Researcher: The target is Pathogenicity locus, from Methanomassiliicoccales.

Target sequence: MGEQEEVVAELMKLPSVSEKCCIGMYLLGIRSIDDLKGKEPDDLYAALQQRKDFYAEPCMHKMLKIAVGMAEKGIVRK

Starting minibinder: SEKIEEKLEILDELAEELQEYKPTFPTHKDKFEDAVNNQFDIIEEIVDEGELGETTSRRVERAADYAIYIYEKYFA

Predicted starting complex, target first:
Amino acid sequence: MGEQEEVVAELMKLPSVSEKCCIGMYLLGIRSIDDLKGKEPDDLYAALQQRKDFYAEPCMHKMLKIAVGMAEKGIVRK
Amino acid sequence: SEKIEEKLEILDELAEELQEYKPTFPTHKDKFEDAVNNQFDIIEEIVDEGELGETTSRRVERAADYAIYIYEKYFA
């Protein structure tokens, strides 16, 4: 299993993100749930929109806002 | 808080509403999308509020799991 797949599986412990959204986060350099702490969701979504290799679905903006908040509050799947 | 409890009740109502819609009907698809968007918005509002107790955190986790399940099942 490659690094991307391992990181995506860890990020999917967040309850509010799709697998595609987690792949997007990986492409932006996010490597753990802790890496989301302090990130600005609007900047993350804008960065996804700039990529030529990724389609930023509109609902992913909301997913990122929730993901940062849940990471900061420690709300993850067990 | 009382505002968080009110929002959790709205999430419960939206989940019931989504169970009644059939996304294969054209008019239901718009209502599904609206309801899922509302779920995500309300979940964000709860998560952005102050400290959450354990019970509230578990309720919002389950609501988020359901919203993402519906999103992935019926939307791209």
């Amino acid at each position: 299993m490659g690094e991307q797949e391992e990181v995506v599986a860890e990020l999917m412990k967040l309850p509010s993100v799709s697998e595609k959204c987690c792949i997007g986060m990986y492409l932006l350099g996010i490597r753990s749930i802790d890496d989301l702490k302090g990130k600005e969701p609007d900047d993350l979504y804008a960065a996804l929109q700039q990529r030529k290799d990724f389609y930023a679905e509109p609902c992913m903006h909301k997913m990122l806002k929730i993901a940062v908040g849940m990471a900061e509050k420690g709300i993850v799947r067990k | 808080s009382e505002k968080i409890e009110e929002k959790l009740e709205i999430l419960d109502e939206l989940a019931e509403e989504l169970q009644e819609y059939k996304p294969t009907f054209p008019t239901h698809k718009d209502k599904f999308e609206d309801a899922v968007n509302n779920q995500f918005d309300i979940i964000e509002e709860i998560v952005d509020e102050g400290e959450l107790g354990e019970t509230t955190s578990r309720r919002v986790e389950r609501a988020a799991d359901y919203a993402i399940y519906i999103y992935e099942k019926y939307f791209a």

Modeller: Every structure and effect on binding here is computed, not measured.

Researcher: Binder Arg58, on helix 3, has no lasting target contact. Should R58E weaken binding?

Modeller: No, comparable binding is predicted. Glutamate finds no partner either, probably why reversing the charge matters little. The start remains the working design.

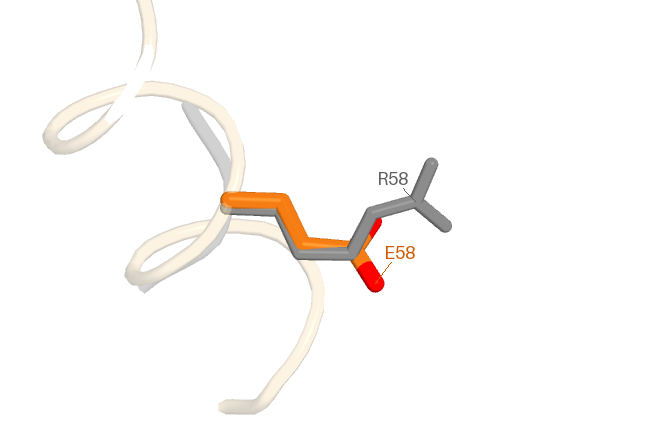
R58E, with no target residue close enough to draw; close-ups show old side chains gray, new ones orange and target residues blue. Throughout, dashed lines are the polar contacts of just the one model drawn; the description keeps to bonds found in a majority of the models.

Researcher: Binder Phe40, on helix 2, rests against target Cys59, Lys62 and Ile66, and loop residue Leu52 against target Lys73. Which way does F40V/L52W push binding?

Modeller: Sharply downward in the prediction, with no reliable bound arrangement. Losing the ring may leave a gap, but tryptophan could also be responsible.

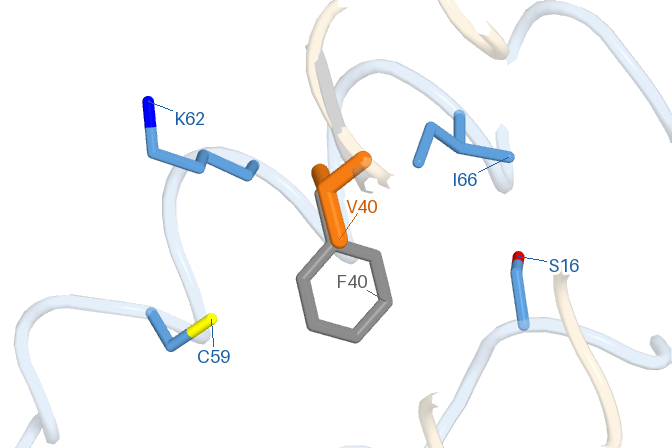
F40V overlaid on the earlier pose, with target Ser16, Cys59, Lys62 and Ile66.

Researcher: Binder Glu61, on helix 3, touches target Pro15. Should we expect improvement from E61W?

Modeller: No, expect no meaningful change. Tryptophan keeps that contact, reaches target Ile75, Val76 and Arg77, and hydrogen-bonds to the Val76 backbone. Why this brings no gain is unclear.

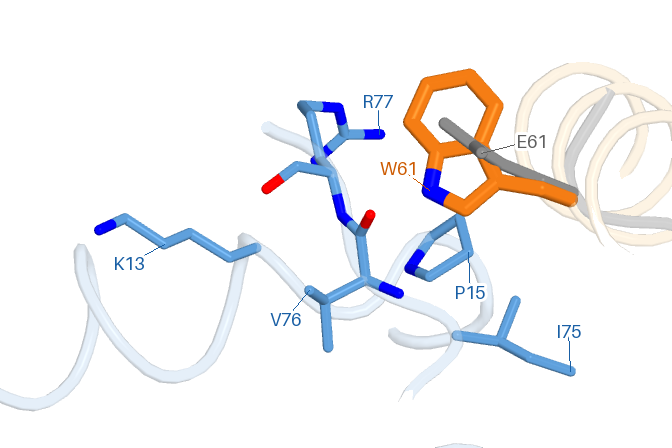
E61W with target Pro15, Ile75, Val76 and Arg77.

Researcher: Near Glu61, binder Ala64 meets target Pro15 and Ser16. Does E61Y/A64F move affinity up or down?

Modeller: Predicted affinity falls steeply, and the binder's placement becomes uncertain. Since position 61 tolerates tryptophan, crowding at 64 is the likelier cause, though it isn't isolated.

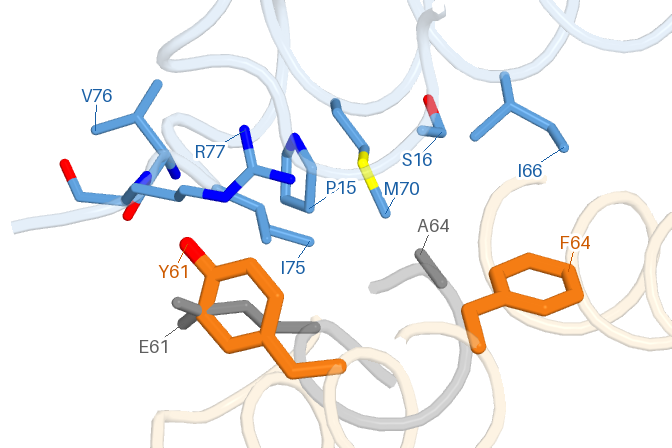
E61Y/A64F overlaid on the earlier pose, with target Pro15, Ser16 and Ile75.

Researcher: Binder Asn37, on helix 2, leans on target Lys62. Does N37Q weaken or strengthen the grip?

Modeller: Neither, as modelled. Glutamine only grazes that lysine, while binder Glu44 and Ser57 pick up target Ile66 and Ile75 respectively, perhaps compensating.

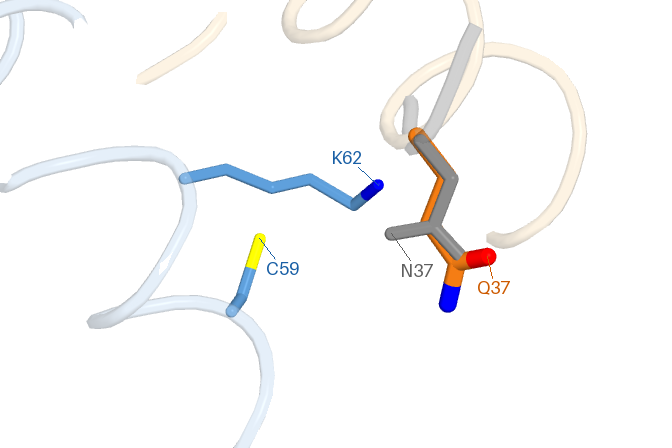
N37Q with target Cys59 and Lys62.

Researcher: Binder Ile68, on helix 3, covers target Ser16, Val17, Ser18 and Met63. Binder Leu52 meets target Lys73, while Ser57 and Ala76 brush target Ile75 and Glu57 respectively. How is binding affected by L52A/S57Q/I68A/A76L?

Modeller: Very negatively, by prediction, and no dependable pose emerges. Shrinking Ile68 plausibly removes important packing, but the other mutations may contribute.

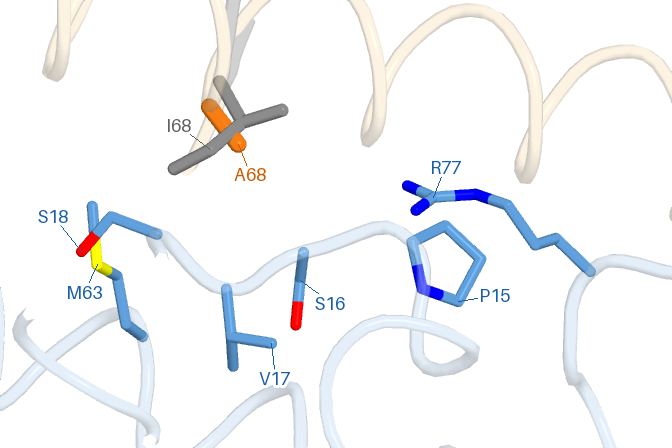
I68A with target Ser16, Val17, Ser18 and Met63.

Researcher: A turn from Ile68, binder Asp65 forms a salt bridge with target Arg77. Would you anticipate weaker binding from D65I/I68V?

Modeller: No, better binding is anticipated, and this mutant becomes the working design. Ile65 packs against target Pro15 and Arg77; Val68 keeps target Ser16 through Ser18 but loses Met63. Nonpolar contact with the proline ring may outweigh the salt bridge, though neither mutation is tested alone.

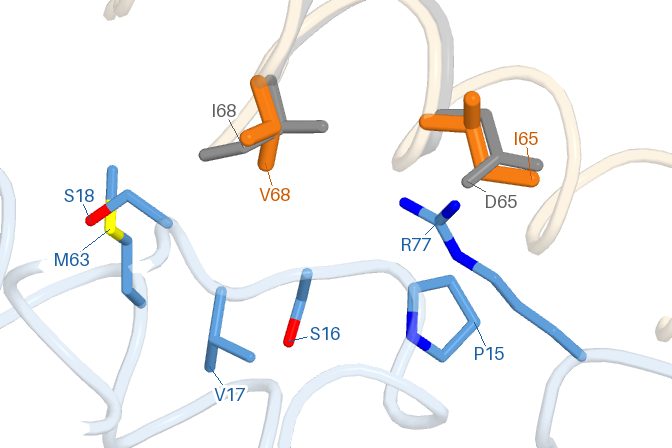
D65I/I68V with target Pro15, Ser16, Val17, Ser18 and Arg77.

Researcher: Binder Glu61 and Ile65 share target Pro15, while Lys22 and Thr56 lack steady contacts. Where does K22D/T56V/E61I/I65A push binding?

Modeller: Computed binding stays put, so the mutant isn't kept. Ile61 adds target Ile75, while Ala65 trades its packing for a backbone hydrogen bond with target Pro15. Binder Leu52 and Ser57 lose their packing, so gains and losses may cancel.

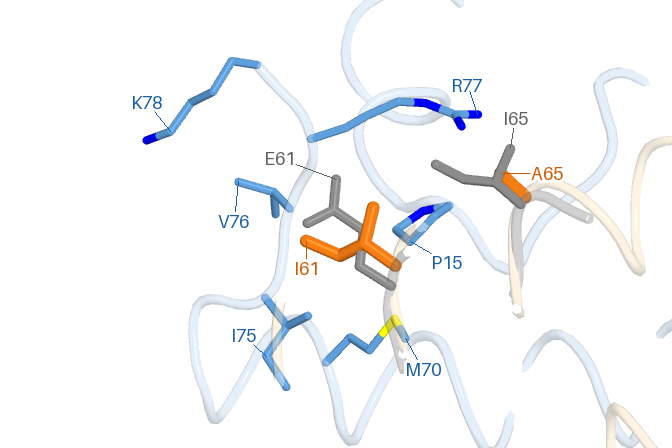
E61I/I65A with target Pro15, Ile75 and Arg77.

Researcher: Binder Asp41 pairs with target Lys62. Binder Tyr71 hydrogen-bonds to target Glu57 and lies against Cys59 and Met63. Should D41F/Y71I improve things?

Modeller: No, expect a large decline. Phe41 finds no stable partner, Ile71 only skims target Cys59 and Met63, and binder Phe40 loses Cys59. Losing polar pairings and ring packing together probably explains it.

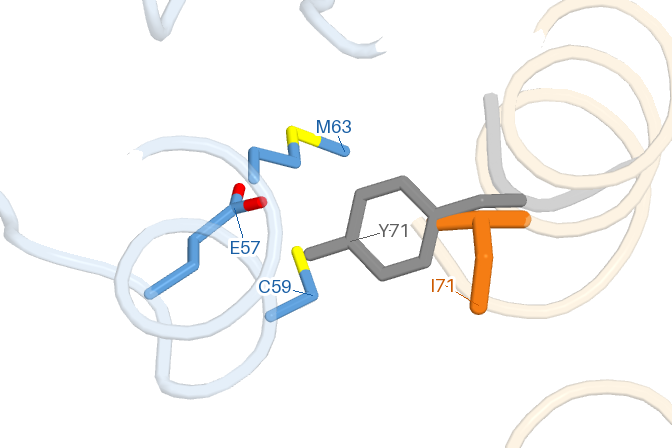
Y71I with target Glu57, Cys59 and Met63.

Researcher: On binder helix 2, Ile43 touches target Ile66, and Glu44 touches target Lys65 and Ile66. Binder Lys22 and Glu61 sit as before. Does K22E/I43L/E44F/E61I send affinity up or down?

Modeller: Up, in the prediction, making this the working design. Leu43 and Phe44 keep the same partners, Ile61 adds target Ile75 to Pro15, and Glu22 makes no steady contact. Better nonpolar packing may help, but no single mutation can be credited.

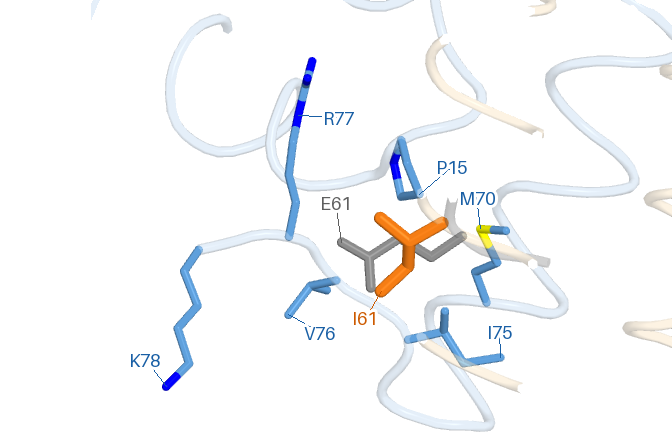
E61I with target Pro15, Met70 and Ile75.

Researcher: Binder Asn37 still meets target Lys62. Does N37V loosen or tighten the grip?

Modeller: The modelled grip is essentially unchanged. Valine, like glutamine, hardly reaches the lysine, suggesting this contact contributes little.

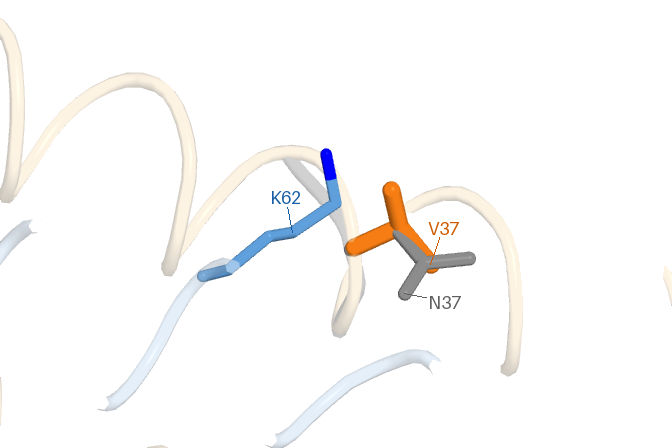
N37V with target Lys62.

Researcher: Binder Phe44 lies on target Lys65 and Ile66, while binder Ile61, Ile65 and Val68 line the target's Pro15 to Ser18 loop. What does F44I/I61F/I65W/V68Y do to binding?

Modeller: It is predicted to suffer greatly. Ile44 adds target Lys62, Phe61 adds target Val76 and Arg77, and Tyr68 keeps its partners. However, Trp65 scarcely meets target Pro15 and Arg77, and binder Phe40 and Val47 lose some packing. The clustered rings may be too bulky to seat well.

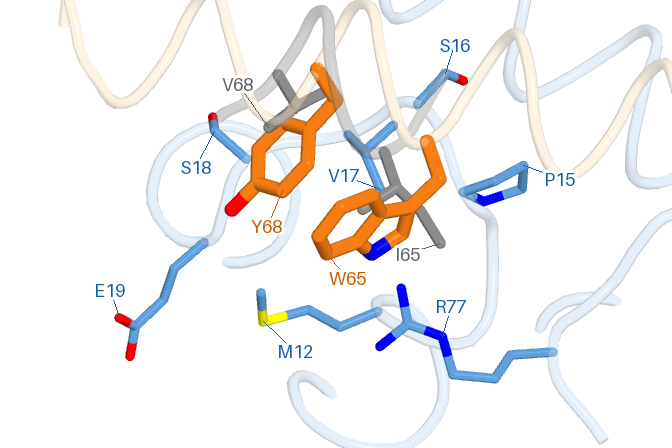
V68Y/I65W with target Pro15, Ser16, Val17, Ser18 and Arg77.

Researcher: Gly50, in a binder loop, makes a backbone hydrogen bond to target Lys73. Would G50P bind less well?

Modeller: No, similar binding is expected. Proline only brushes that lysine, but the backbones of binder Val47 and Glu49 now bond to it, possibly standing in.

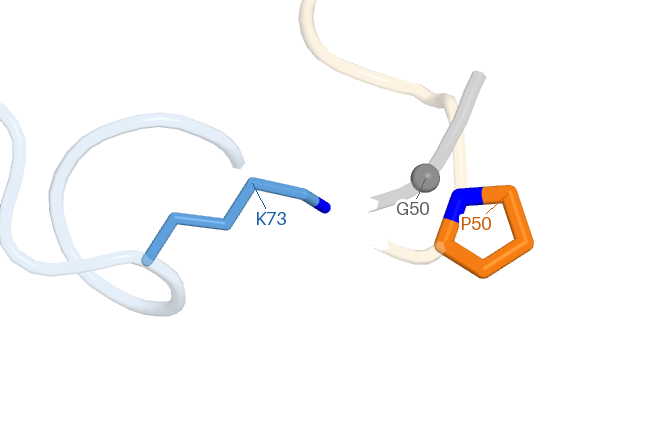
G50P with target Lys73.

Researcher: Binder Asp41 bridges to target Lys62, and binder Val47 sits on target Gly69, Met70 and Lys73. Which direction does D41A/V47I take binding?

Modeller: Downward, as computed. Ile47 keeps the same neighbours, while Ala41 hardly reaches the target. The missing salt bridge is the likely cost, although extra bulk at 47 could matter.

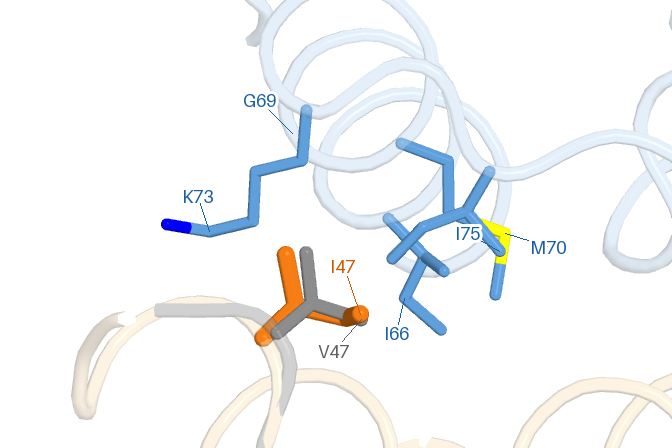
V47I with target Gly69, Met70 and Lys73.

Researcher: Binder Leu14, on helix 1, has no persistent target contact. Should we expect a gain from L14T?

Modeller: Yes, improvement is expected, and it joins the working design. Thr14 doesn't engage the target either. Binder Glu72 gains a salt bridge with target Lys20 but also nears the like-charged target Glu57. The effect seems indirect, and the contacts don't fully explain it.

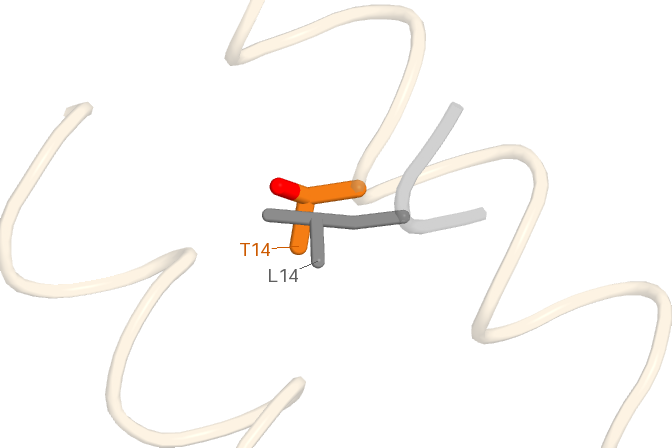
L14T, with no target residue close enough to draw.

Researcher: Binder Phe44 now rests on target Lys65. Does F44K raise or lower affinity?

Modeller: Neither, by prediction. Lysine keeps the contact despite the like charge, presumably through its hydrocarbon stem, so a ring seems unnecessary.

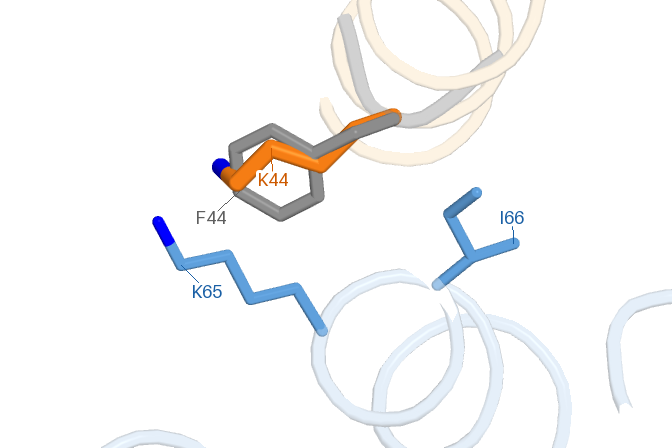
F44K with target Lys65 and Ile66.

Researcher: Binder Phe40 fits against target Cys59, Lys62, Met63 and Ile66, and Tyr71 against target Glu57, Cys59 and Met63. Binder Gly50 grazes target Lys73, and Ile65 covers target Pro15 and Arg77. Does F40L/G50L/I65M/Y71F weaken or strengthen the grip?

Modeller: It greatly weakens the predicted grip. Met65 keeps its partners and the Leu50 backbone bonds to target Lys73, but Leu40 loses target Cys59 and Met63. Phe71, lacking the hydroxyl, retains only target Cys59, and binder Glu72 loses its salt bridge. The losses at 40 and 71 seem the likeliest causes.

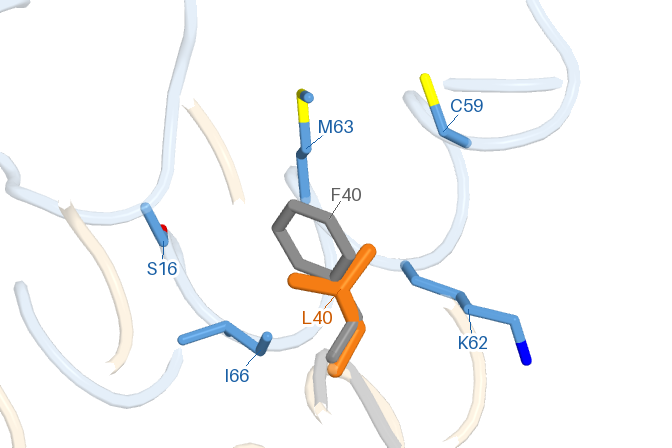
F40L with target Cys59, Lys62, Met63 and Ile66.

Researcher: Which design comes out best overall?

Modeller: The one carrying L14T/K22E/I43L/E44F/E61I/D65I/I68V. It is predicted to bind far better than the start, with a confidently modelled interface.

Final sequence: SEKIEEKLEILDETAEELQEYEPTFPTHKDKFEDAVNNQFDILFEIVDEGELGETTSRRVIRAAIYAVYIYEKYFA

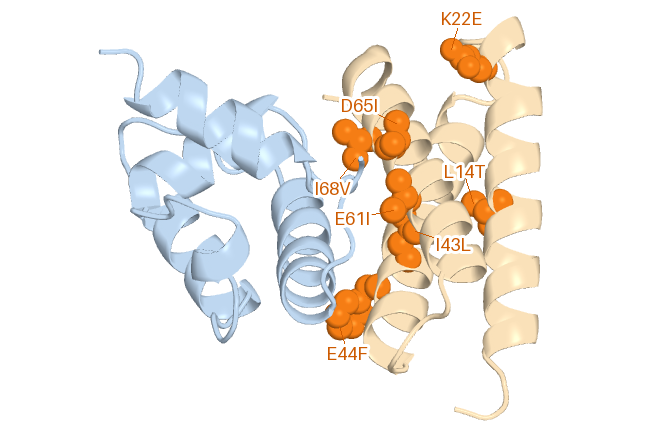
The final complex, with the target pale blue, the binder pale orange and side chains that differ from the start as orange spheres.

Researcher: What does this target want from a binder?

Modeller: The predictions favor compact nonpolar side chains on binder helix 3: Ile61, Ala64, Ile65 and Val68 along the target's Pro15 to Ser18 loop. They also favor keeping binder Phe40 and Tyr71 over target Cys59 and Met63, the tyrosine's hydrogen bond to target Glu57, and an acid at 41 facing target Lys62. Binder Leu43 and Val47 continue the nonpolar packing toward target Ile66 and Met70, while positions 37, 44, 50 and 58 tolerate the single mutations tried.

They argue against shrinking the rings at 40 and 71, removing the charge at 41, cutting 68 to alanine, or crowding 64, 65 and 68 with aromatics. Each of those cautions is inferred from mutations made in combination.